Side-chain choices in a minibinder against an AMMECR1 domain-containing protein

A surface that mixes greasy side chains, charges and exposed backbone poses a chemical problem: a binder must cover the nonpolar parts while replacing the water it strips from the polar ones. Here that surface belongs to an AMMECR1 domain-containing protein from Bilateria, and its partner is a 90-residue minibinder. All structures and binding effects are computed estimates that await experimental confirmation.

Target sequence: MATGCCGVKRQKVSAPSDRNDRSDRCEKGDRCSHPNHDHRPSTSSGCGDPQRALQPKMNGYHHAYSGGGHGHNSHSGHQNNSNHRIVCAEMCFFCFDVLYRHFHMLNGEPPRVPTFTDAPFPLFVTWKIGKDKRLRGCIGTFTALNLHDGLREYAISSAFKDSRFPPVNKEEISRMSCSVSLLRHFEEARDYEDWEVGVHGIRIEFYNEKGQKKTATYLPEVASEQNWNKEQTIDSLLRKGGYKTPITNDFRKTIRVTRYQSEKISVHFSDYADHFRQNGRV

Starting binder: RRATVRIPAGDLTFTFTASDTGLEAVVFRGDRPDFVALEWPYIRGSPEVPEVLDDATEFAADIAMDDAPPEERRDFARDLRRELEDLVRQ

Folding the sequences together gives this model.
Amino acid sequence: MATGCCGVKRQKVSAPSDRNDRSDRCEKGDRCSHPNHDHRPSTSSGCGDPQRALQPKMNGYHHAYSGGGHGHNSHSGHQNNSNHRIVCAEMCFFCFDVLYRHFHMLNGEPPRVPTFTDAPFPLFVTWKIGKDKRLRGCIGTFTALNLHDGLREYAISSAFKDSRFPPVNKEEISRMSCSVSLLRHFEEARDYEDWEVGVHGIRIEFYNEKGQKKTATYLPEVASEQNWNKEQTIDSLLRKGGYKTPITNDFRKTIRVTRYQSEKISVHFSDYADHFRQNGRV
Amino acid sequence: RRATVRIPAGDLTFTFTASDTGLEAVVFRGDRPDFVALEWPYIRGSPEVPEVLDDATEFAADIAMDDAPPEERRDFARDLRRELEDLVRQ
């Protein structure tokens, strides 16, 4: 569900190793002129863990169907914790409240303590505007941050410090939507092909020609929006990380790959306003 | 201790975050997020930090100034390198 932060256009991302076919992709020429819907994998099948979400038939059905997960699935308690959807509408309400306090100069009032977890996650905050949900700002980090301070910082950054856009002004807020994306379910992949296009983002670690360790990451939607297979995606990411020599299969097998998923929730300002009207906004 | 700076370059924005253990860059392009992220590990104050800043500067220049005149690329790189030095000193 990082679709609000998906920005990789086929034409804007450097093609991997075959540099001579740059024009071959231009025939489709597509920018995503649709916005702003929750993007394609915008259909979050469940809690943003597509393996897990698609497996409610497997979680519930698998255990019951297989005669009750035997001890080999005895870690269901841990899986339940890792499968629990963390994102919640209050996170978006919190981000709107951060903007509200900014515009109304409420510096002396302590913010309400959120009821959602303060556990650390990598996060992105996205603001969209208008009925077509055009991107208005999106900033985030792959560093895990405690959510209370992290969401506060990135709500501000995404609204006022995204240099691609003018700072959000007070008159825009009522037409905006907030999305919070948390990056979760980081797993070491067995090899550079052990991930699913359209489901996983990937982080690679490799050593370049000088023996320096490099780390580079793509969000989940990048490969599918570029219409890349796994090898093309890996090669593109190696180039972004500065690997400059020809890429061989032997080298690809040396890369450490981590796969992960994005979990997202979105709220329109009207939902935020209704929430505070009902809860006695005083 | 974590510090962040945002560097505009045409239709790109680089968000650099420095901590005691490394530098992160997240790249945004156009009016849509375009996420590639790079990480350079280091220990704050170690002898490898200057090389990390050189590498991060070259990465950003390669993306932002690929088709720019050499003079503009050099000016961008010099200015960015200074910003990253300031960032890491925080």
């Amino acid at each position: 569900m990082a679709t609000g932060c998906c920005g990789v256009k086929r034409q804007k991302v450097s093609a991997p190793s075959d540099r001579n076919d740059r024009s071959d992709r231009c025939e489709k020429g597509d920018r995503c002129s649709h916005p702003n819907h929750d993007h394609r994998p915008s259909t979050s099948s469940g809690c943003g863990d597509p393996q897990r979400a698609l497996q409610p038939k497997m979680n519930g059905y698998h255990h019951a169907y297989s005669g009750g997960g035997h001890g080999h699935n005895s870690h269901s308690g841990h899986q339940n914790n890792s499968n629990h959807r963390i994102v919640c509408a209050e996170m978006c309400f919190f981000c709107f409240d951060v903007l509200y306090r900014h515009f109304h100069m409420l510096n002396g009032e302590p913010p309400r303590v959120p009821t959602f977890t303060d556990a650390p996650f990598p996060l992105f905050v996205t603001w969209k505007i208008g009925k077509d949900k055009r991107l208005r700002g999106c900033i985030g980090t792959f560093t895990a941050l405690n959510l209370h301070d992290g969401l506060r910082e990135y709500a501000i950054s995404s609204a006022f410090k995204d240099s691609r856009f003018p700072p959000v002004n007070k008159e825009e807020i009522s037409r905006m939507s907030c999305s919070v994306s948390l990056l979760r379910h980081f797993e070491e992949a067995r090899d550079y092909e052990d991930w699913e296009v359209g489901v996983h983002g990937i982080r690679i670690e490799f050593y370049n020609e000088k023996g320096q360790k490099k780390t580079a990451t793509y969000l989940p939607e990048v490969a599918s929006e570029q219409n890349w297979n796994k090898e093309q995606t890996i090669d593109s990411l190696l180039r972004k990380g500065g690997y400059k020599t020809p890429i061989t299969n032997d080298f690809r097998k040396t890369i450490r790959v981590t796969r992960y998923q994005s979990e997202k929730i979105s709220v329109h300002f009207s939902d935020y306003a209704d929430h505070f009207r009902q809860n006695g906004r005083v | 201790r974590r510090a962040t700076v945002r560097i505009p370059a045409g239709d790109l924005t680089f968000t650099f975050t420095a901590s005691d253990t490394g530098l992160e860059a997240v790249v945004f392009r156009g009016d849509r997020p375009d996420f590639v992220a790079l990480e350079w590990p280091y220990i704050r104050g170690s002898p490898e930090v200057p090389e990390v800043l050189d590498d991060a500067t070259e990465f950003a220049a390669d993306i932002a100034m690929d088709d720019a005149p050499p003079e503009e690329r050099r000016d961008f790189a010099r200015d960015l390198r200074r910003e990253l030095e300031d960032l890491v000193r925080q």

Every mutation is in the binder. Each mutant is made from, and compared with, the running best, initially the starting binder.

Before p.Phe28Ala goes on the order sheet, is it predicted to hurt binding?

Result: Yes, predicted binding suffers badly. In binder strand 3, Phe28 rests against target Phe124, Cys138, Ile139 and Arg164. With alanine, no reliable complex emerges, probably because a methyl group leaves this patch uncovered in this design.

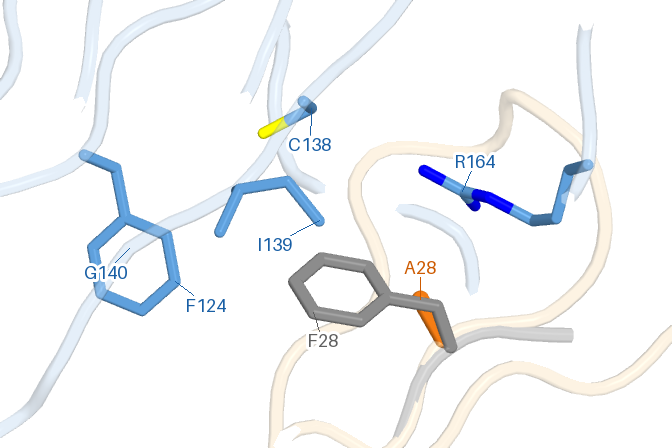
Position of p.Phe28Ala near target Phe124, Cys138, Ile139 and Arg164, with the old side chain gray, the new orange and target residues blue. These views use one predicted model apiece and draw its polar contacts as dashes; some don't hold up in repeat predictions, and the text doesn't count them.

Should p.Leu38Glu go into the affinity-maturation round?

Result: No; it seems to undermine modelled binding severely. Leu38, in binder strand 4, touches target Ala216 and Gly241. Glutamate meets target Thr215 instead, the binder shifts, and its Glu39 loses a backbone hydrogen bond to that threonine. Charge apparently suits this nonpolar spot poorly.

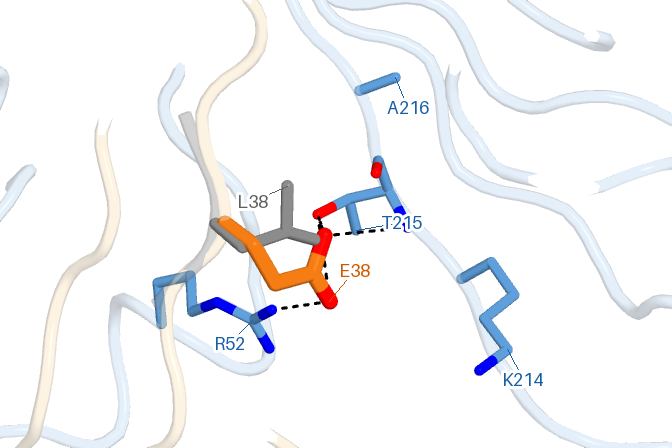
Position of p.Leu38Glu, with target Lys214, Thr215 and Ala216.

How does computed binding shift, if at all, with p.Asp55Leu?

Result: It shifts sharply downward. From binder helix 1, Asp55 hydrogen-bonds to target Gln212 and forms a salt bridge with target Lys214. Leucine can do neither, which may explain why the mutant cannot be placed with confidence.

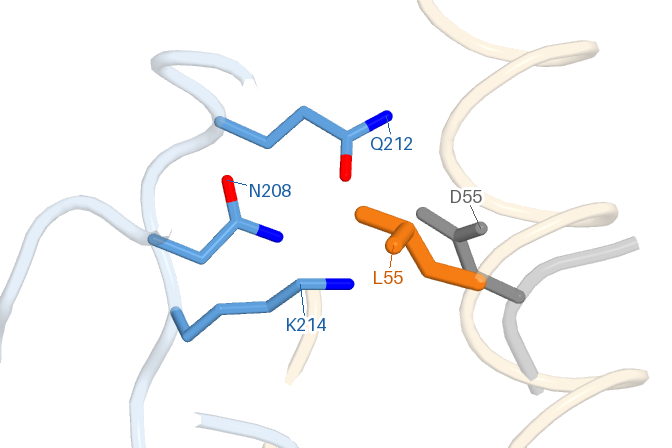
Position of p.Asp55Leu, with target Asn208, Gln212 and Lys214.

Before ordering p.Pro33Gly, should we expect it to hurt binding?

Result: No, the prediction is essentially neutral, and proline stays. This binder loop residue contacts target Cys5, Cys6 and Leu135, whereas glycine finds no lasting partner. As the binder shifts, its Arg2 loses a salt bridge, but its Val26 and Leu38 gain packing, perhaps compensating.

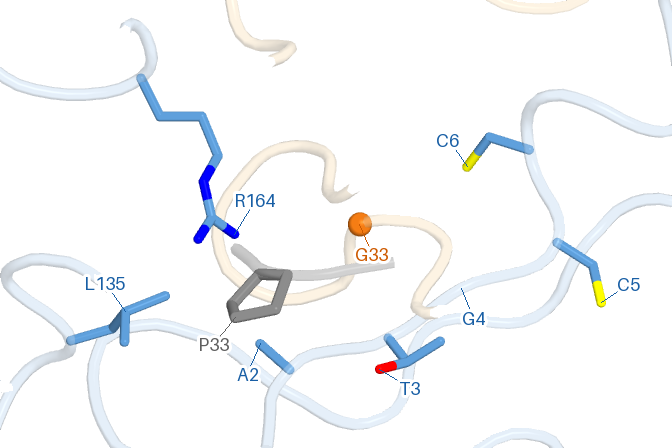
Position of p.Pro33Gly, with target Cys5, Cys6 and Leu135.

Does p.Leu38Asp belong in the affinity-maturation round?

Result: No; predicted binding is far weaker. Leucine's fit against target Ala216 and Gly241 gives way to an uncertain placement of the whole binder. Both acidic replacements fare badly, suggesting that the position needs nonpolar character.

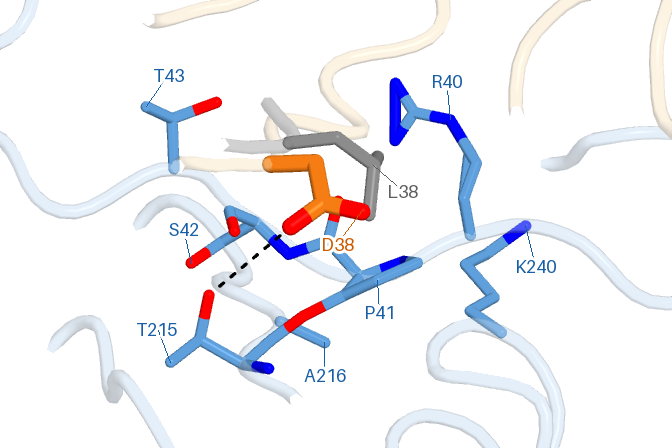
Position of p.Leu38Asp, with target Thr215, Ala216 and Lys240.

Which way, if any, does modelled binding move with p.Phe59Ile?

Result: It moves upward, and this mutant becomes the running best. In binder helix 1, Phe59 only grazes target Lys240; isoleucine lightly brushes target Lys214, Lys240, Gly241 and Gly242. Binder Ile63 now reaches target Lys240, while binder Phe35 leaves target Phe124. The smaller side chain may let the helix settle better.

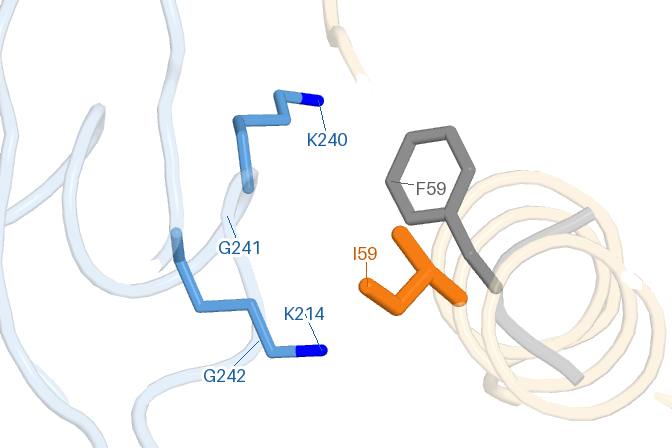
Position of p.Phe59Ile, with target Lys214, Lys240, Gly241 and Gly242.

Before p.Arg29Lys is ordered, do the calculations say it hurts binding?

Result: Yes, computed binding suffers. Neither residue holds a steady target contact from binder strand 3, so the cause is unclear. It may be indirect: the binder shifts, its Gly30 loses a backbone hydrogen bond to target Arg164, and its Ile63 leaves target Lys240.

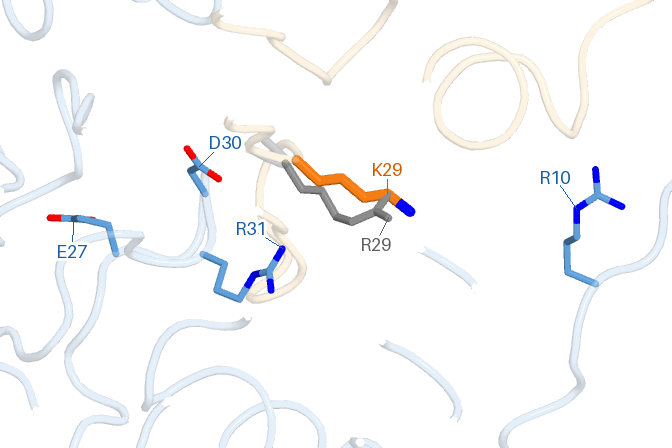
Position of p.Arg29Lys, with target Arg10, Glu27, Asp30 and Arg31.

Should affinity maturation include p.Ala37Met?

Result: No; it appears to weaken predicted binding. In binder strand 4, both residues lie against target Phe142 and pair backbones with target Thr217. These unchanged contacts do not explain the loss, though the extra bulk may cause the accompanying shift in pose.

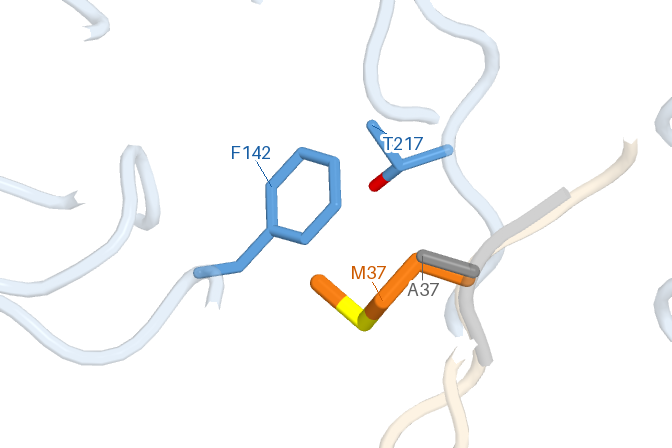
Position of p.Ala37Met, with target Phe142 and Thr217.

How, if at all, does p.Arg6Gln shift predicted binding?

Result: It shifts upward, and the mutation is carried forward. Arg6, in binder strand 1, contacts target Ile139 and Lys161 and hydrogen-bonds to the latter's backbone. Glutamine instead touches target Val13 and bonds to both backbone and side chain of target Ser163. A neutral amide may sit more comfortably near target Lys161 and Arg164.

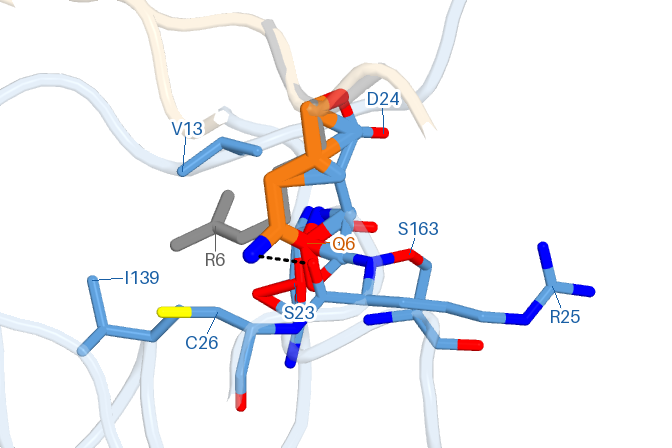
Position of p.Arg6Gln, with target Val13, Ile139, Lys161 and Ser163.

Before p.Pro33Leu joins the order sheet, is it expected to harm binding?

Result: No, it is essentially neutral in the model, and the running best stands. In that design, proline only skims target Val222. Leucine, in a different pose, skims target Leu219, Glu221, Val222 and Glu225, apparently burying too little to matter.

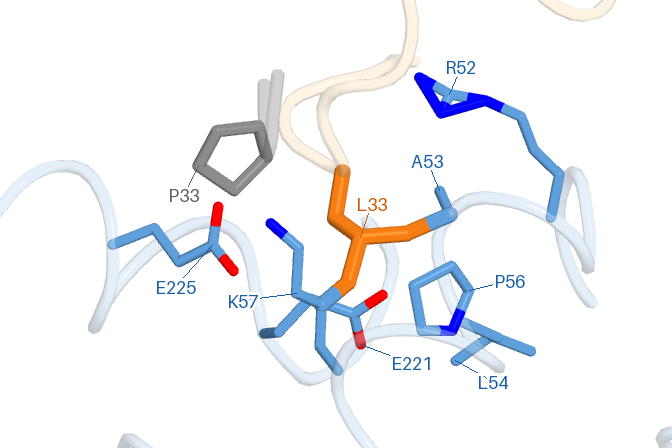
Position of p.Pro33Leu, with target Glu221 and Glu225.

Should p.Val36Leu enter the affinity-maturation round?

Result: Optional; computed binding seems unaffected, and valine stays. From binder strand 4, either side chain nestles against target Tyr218 and Lys240, suggesting room for an extra carbon but no reward for it.

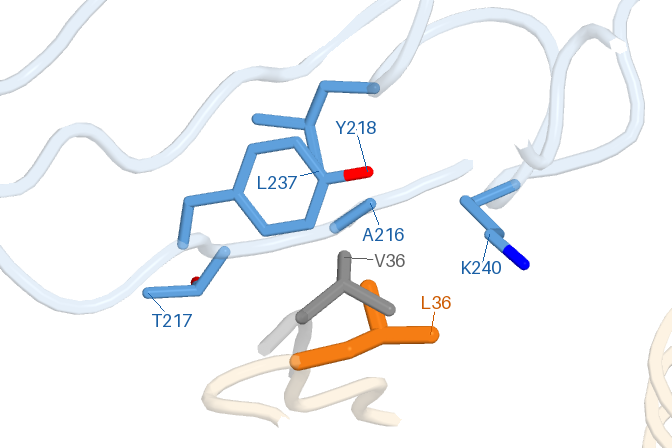
Position of p.Val36Leu, with target Tyr218, Leu237 and Lys240.

What shift, if any, does p.Asp34Pro bring to modelled binding?

Result: An upward one, giving a new running best. Asp34, in the binder loop before strand 4, scarcely reaches target Gln226, whereas proline sits against target Phe124 and Leu219. Binder Phe35 gains a backbone hydrogen bond with target Leu219, although binder Val36 leaves target Lys240. The rigid, nonpolar ring plausibly helps align the strand.

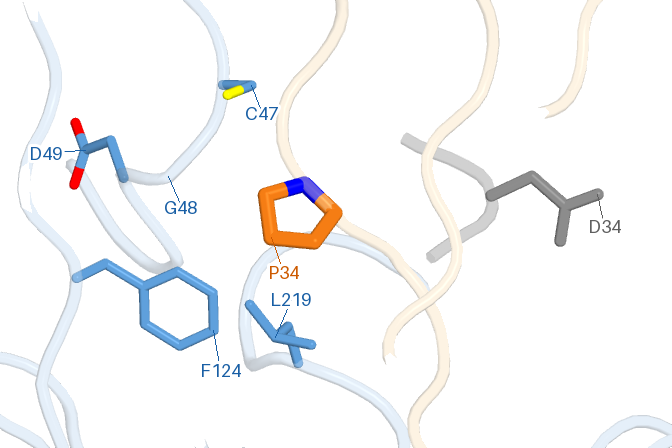
Position of p.Asp34Pro, with target Phe124 and Leu219.

Before p.Thr17Tyr, p.Phe28Ala and p.Pro33Leu are ordered together, are they predicted to hurt binding?

Result: No, together they actually help predicted binding, and all three are kept. In binder strand 2, Thr17 hardly meets target Tyr154; tyrosine lies against target Thr141 and Tyr154 and hydrogen-bonds to the target's Tyr154 and Gly140 backbone. Binder Phe28 had rested on target Cys138 and Arg164, while alanine merely grazes the arginine. Binder Leu33 covers target Leu135 and Cys138, where proline only brushed target Ser45.

The pose is different, and leucine may take over some of phenylalanine's role. In earlier backgrounds p.Phe28Ala alone fares very badly and p.Pro33Leu is neutral, but p.Thr17Tyr is never isolated, so no single mutation earns the credit.

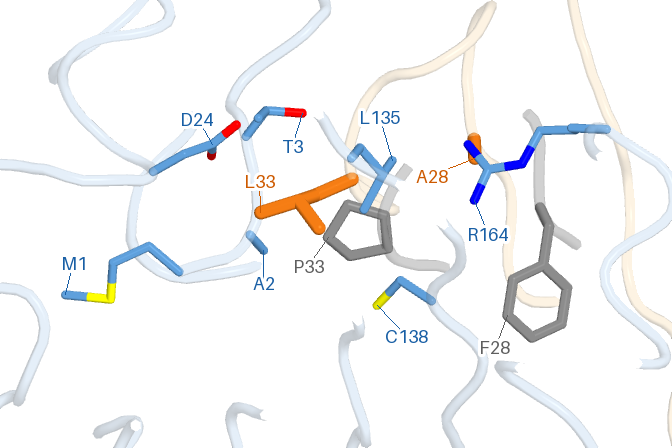
Positions of p.Pro33Leu and p.Phe28Ala, with target Leu135, Cys138 and Arg164.

Should the combination of p.Asp31Pro, p.Arg32Tyr and p.Glu39Lys go into affinity maturation?

Result: No; it seems to undermine computed binding greatly, leaving no dependable pose. Beforehand, binder loop residue Asp31 touches target Phe165, and binder Arg32 touches target Pro16 and bonds through its backbone to target Arg164. Glu39, in binder strand 4, contacts target Thr215 and forms a salt bridge with target Arg203. Lysine could repel that arginine, but the three effects cannot be separated.

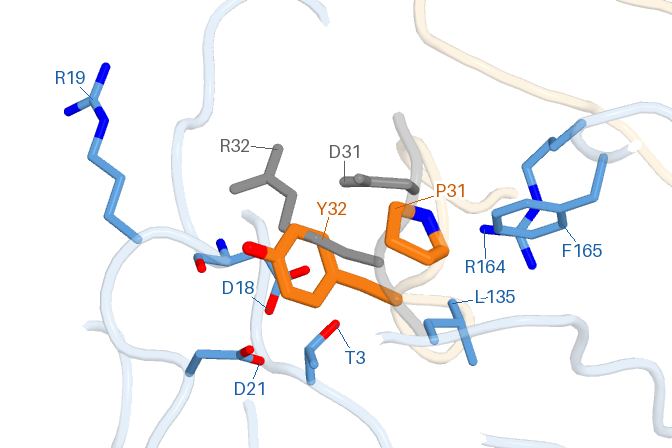
Positions of p.Arg32Tyr and p.Asp31Pro, with target Leu135, Arg164 and Phe165.

Does predicted binding shift with p.Glu24Pro, and if so, how?

Result: It falls steeply, and no convincing complex forms. Glu24, in binder strand 3, hydrogen-bonds to the target's Thr141, Thr143 and Phe142 backbone. Proline lacks the carboxylate for this network and may also distort the strand.

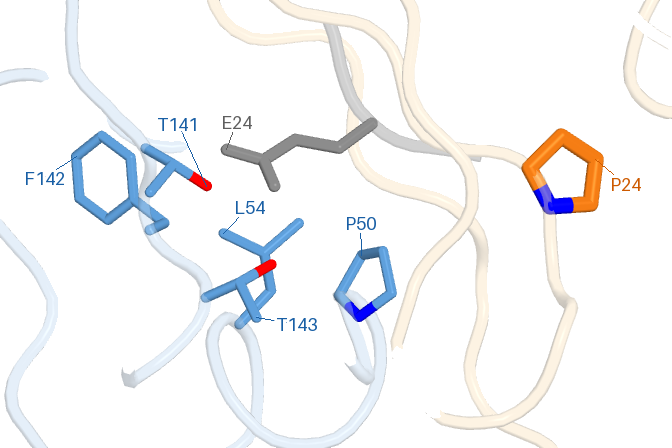
Position of p.Glu24Pro, with target Thr141, Phe142 and Thr143.

Before p.Ser19Thr goes on order, is any harm to binding expected?

Result: No, the computed effect is essentially neutral, and serine stays. Ser19, in binder strand 2, has no stable target partner, and threonine only glances off target His62, so the added methyl probably has little to do.

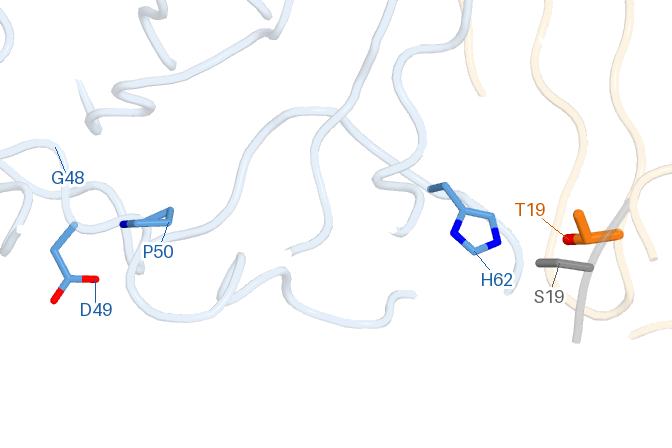
Position of p.Ser19Thr, with target Pro50 and His62.

The best design overall carries p.Arg6Gln, p.Thr17Tyr, p.Phe28Ala, p.Pro33Leu, p.Asp34Pro and p.Phe59Ile. It is predicted to bind far better than the starting binder, with a confidently modelled interface.

Final binder: RRATVQIPAGDLTFTFYASDTGLEAVVARGDRLPFVALEWPYIRGSPEVPEVLDDATEIAADIAMDDAPPEERRDFARDLRRELEDLVRQ

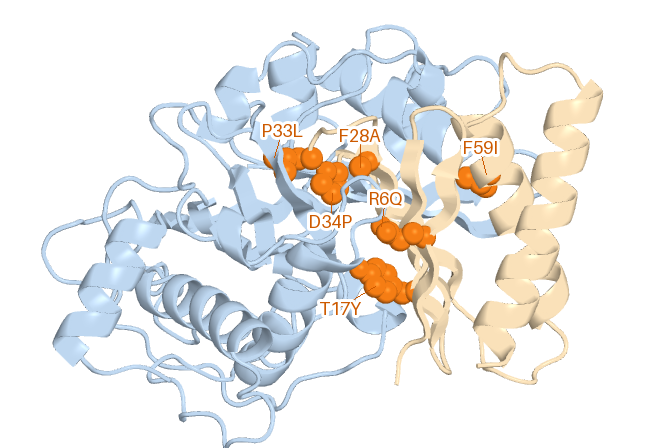
The final complex, with the target pale blue, the binder pale orange and side chains that differ from the start as orange spheres.

The predictions favor a binder whose strand 4 pairs with the target backbone, joining binder Phe35 and Ala37 to target Leu219 and Thr217. Along that strand they accept valine or leucine at 36, and prefer small alanine at 37 and nonpolar leucine at 38. Just before it, binder Leu33 and Pro34 cover the target's greasy Phe124, Leu135 and Cys138.

Around this core, the favored design matches polar groups. Binder Glu24 and Tyr17 engage the target around Thr141, and binder Gln6 bonds to target Ser163. The binder's acidic Glu39 and Asp55 meet target Arg203 and Lys214, while isoleucine outperforms phenylalanine at binder position 59.

In the binder, the predictions argue against acids at 38, methionine at 37, leucine at 55, proline at 24 and lysine at 29. They also caution against removing Phe28 unless other changes keep the nonpolar patch covered.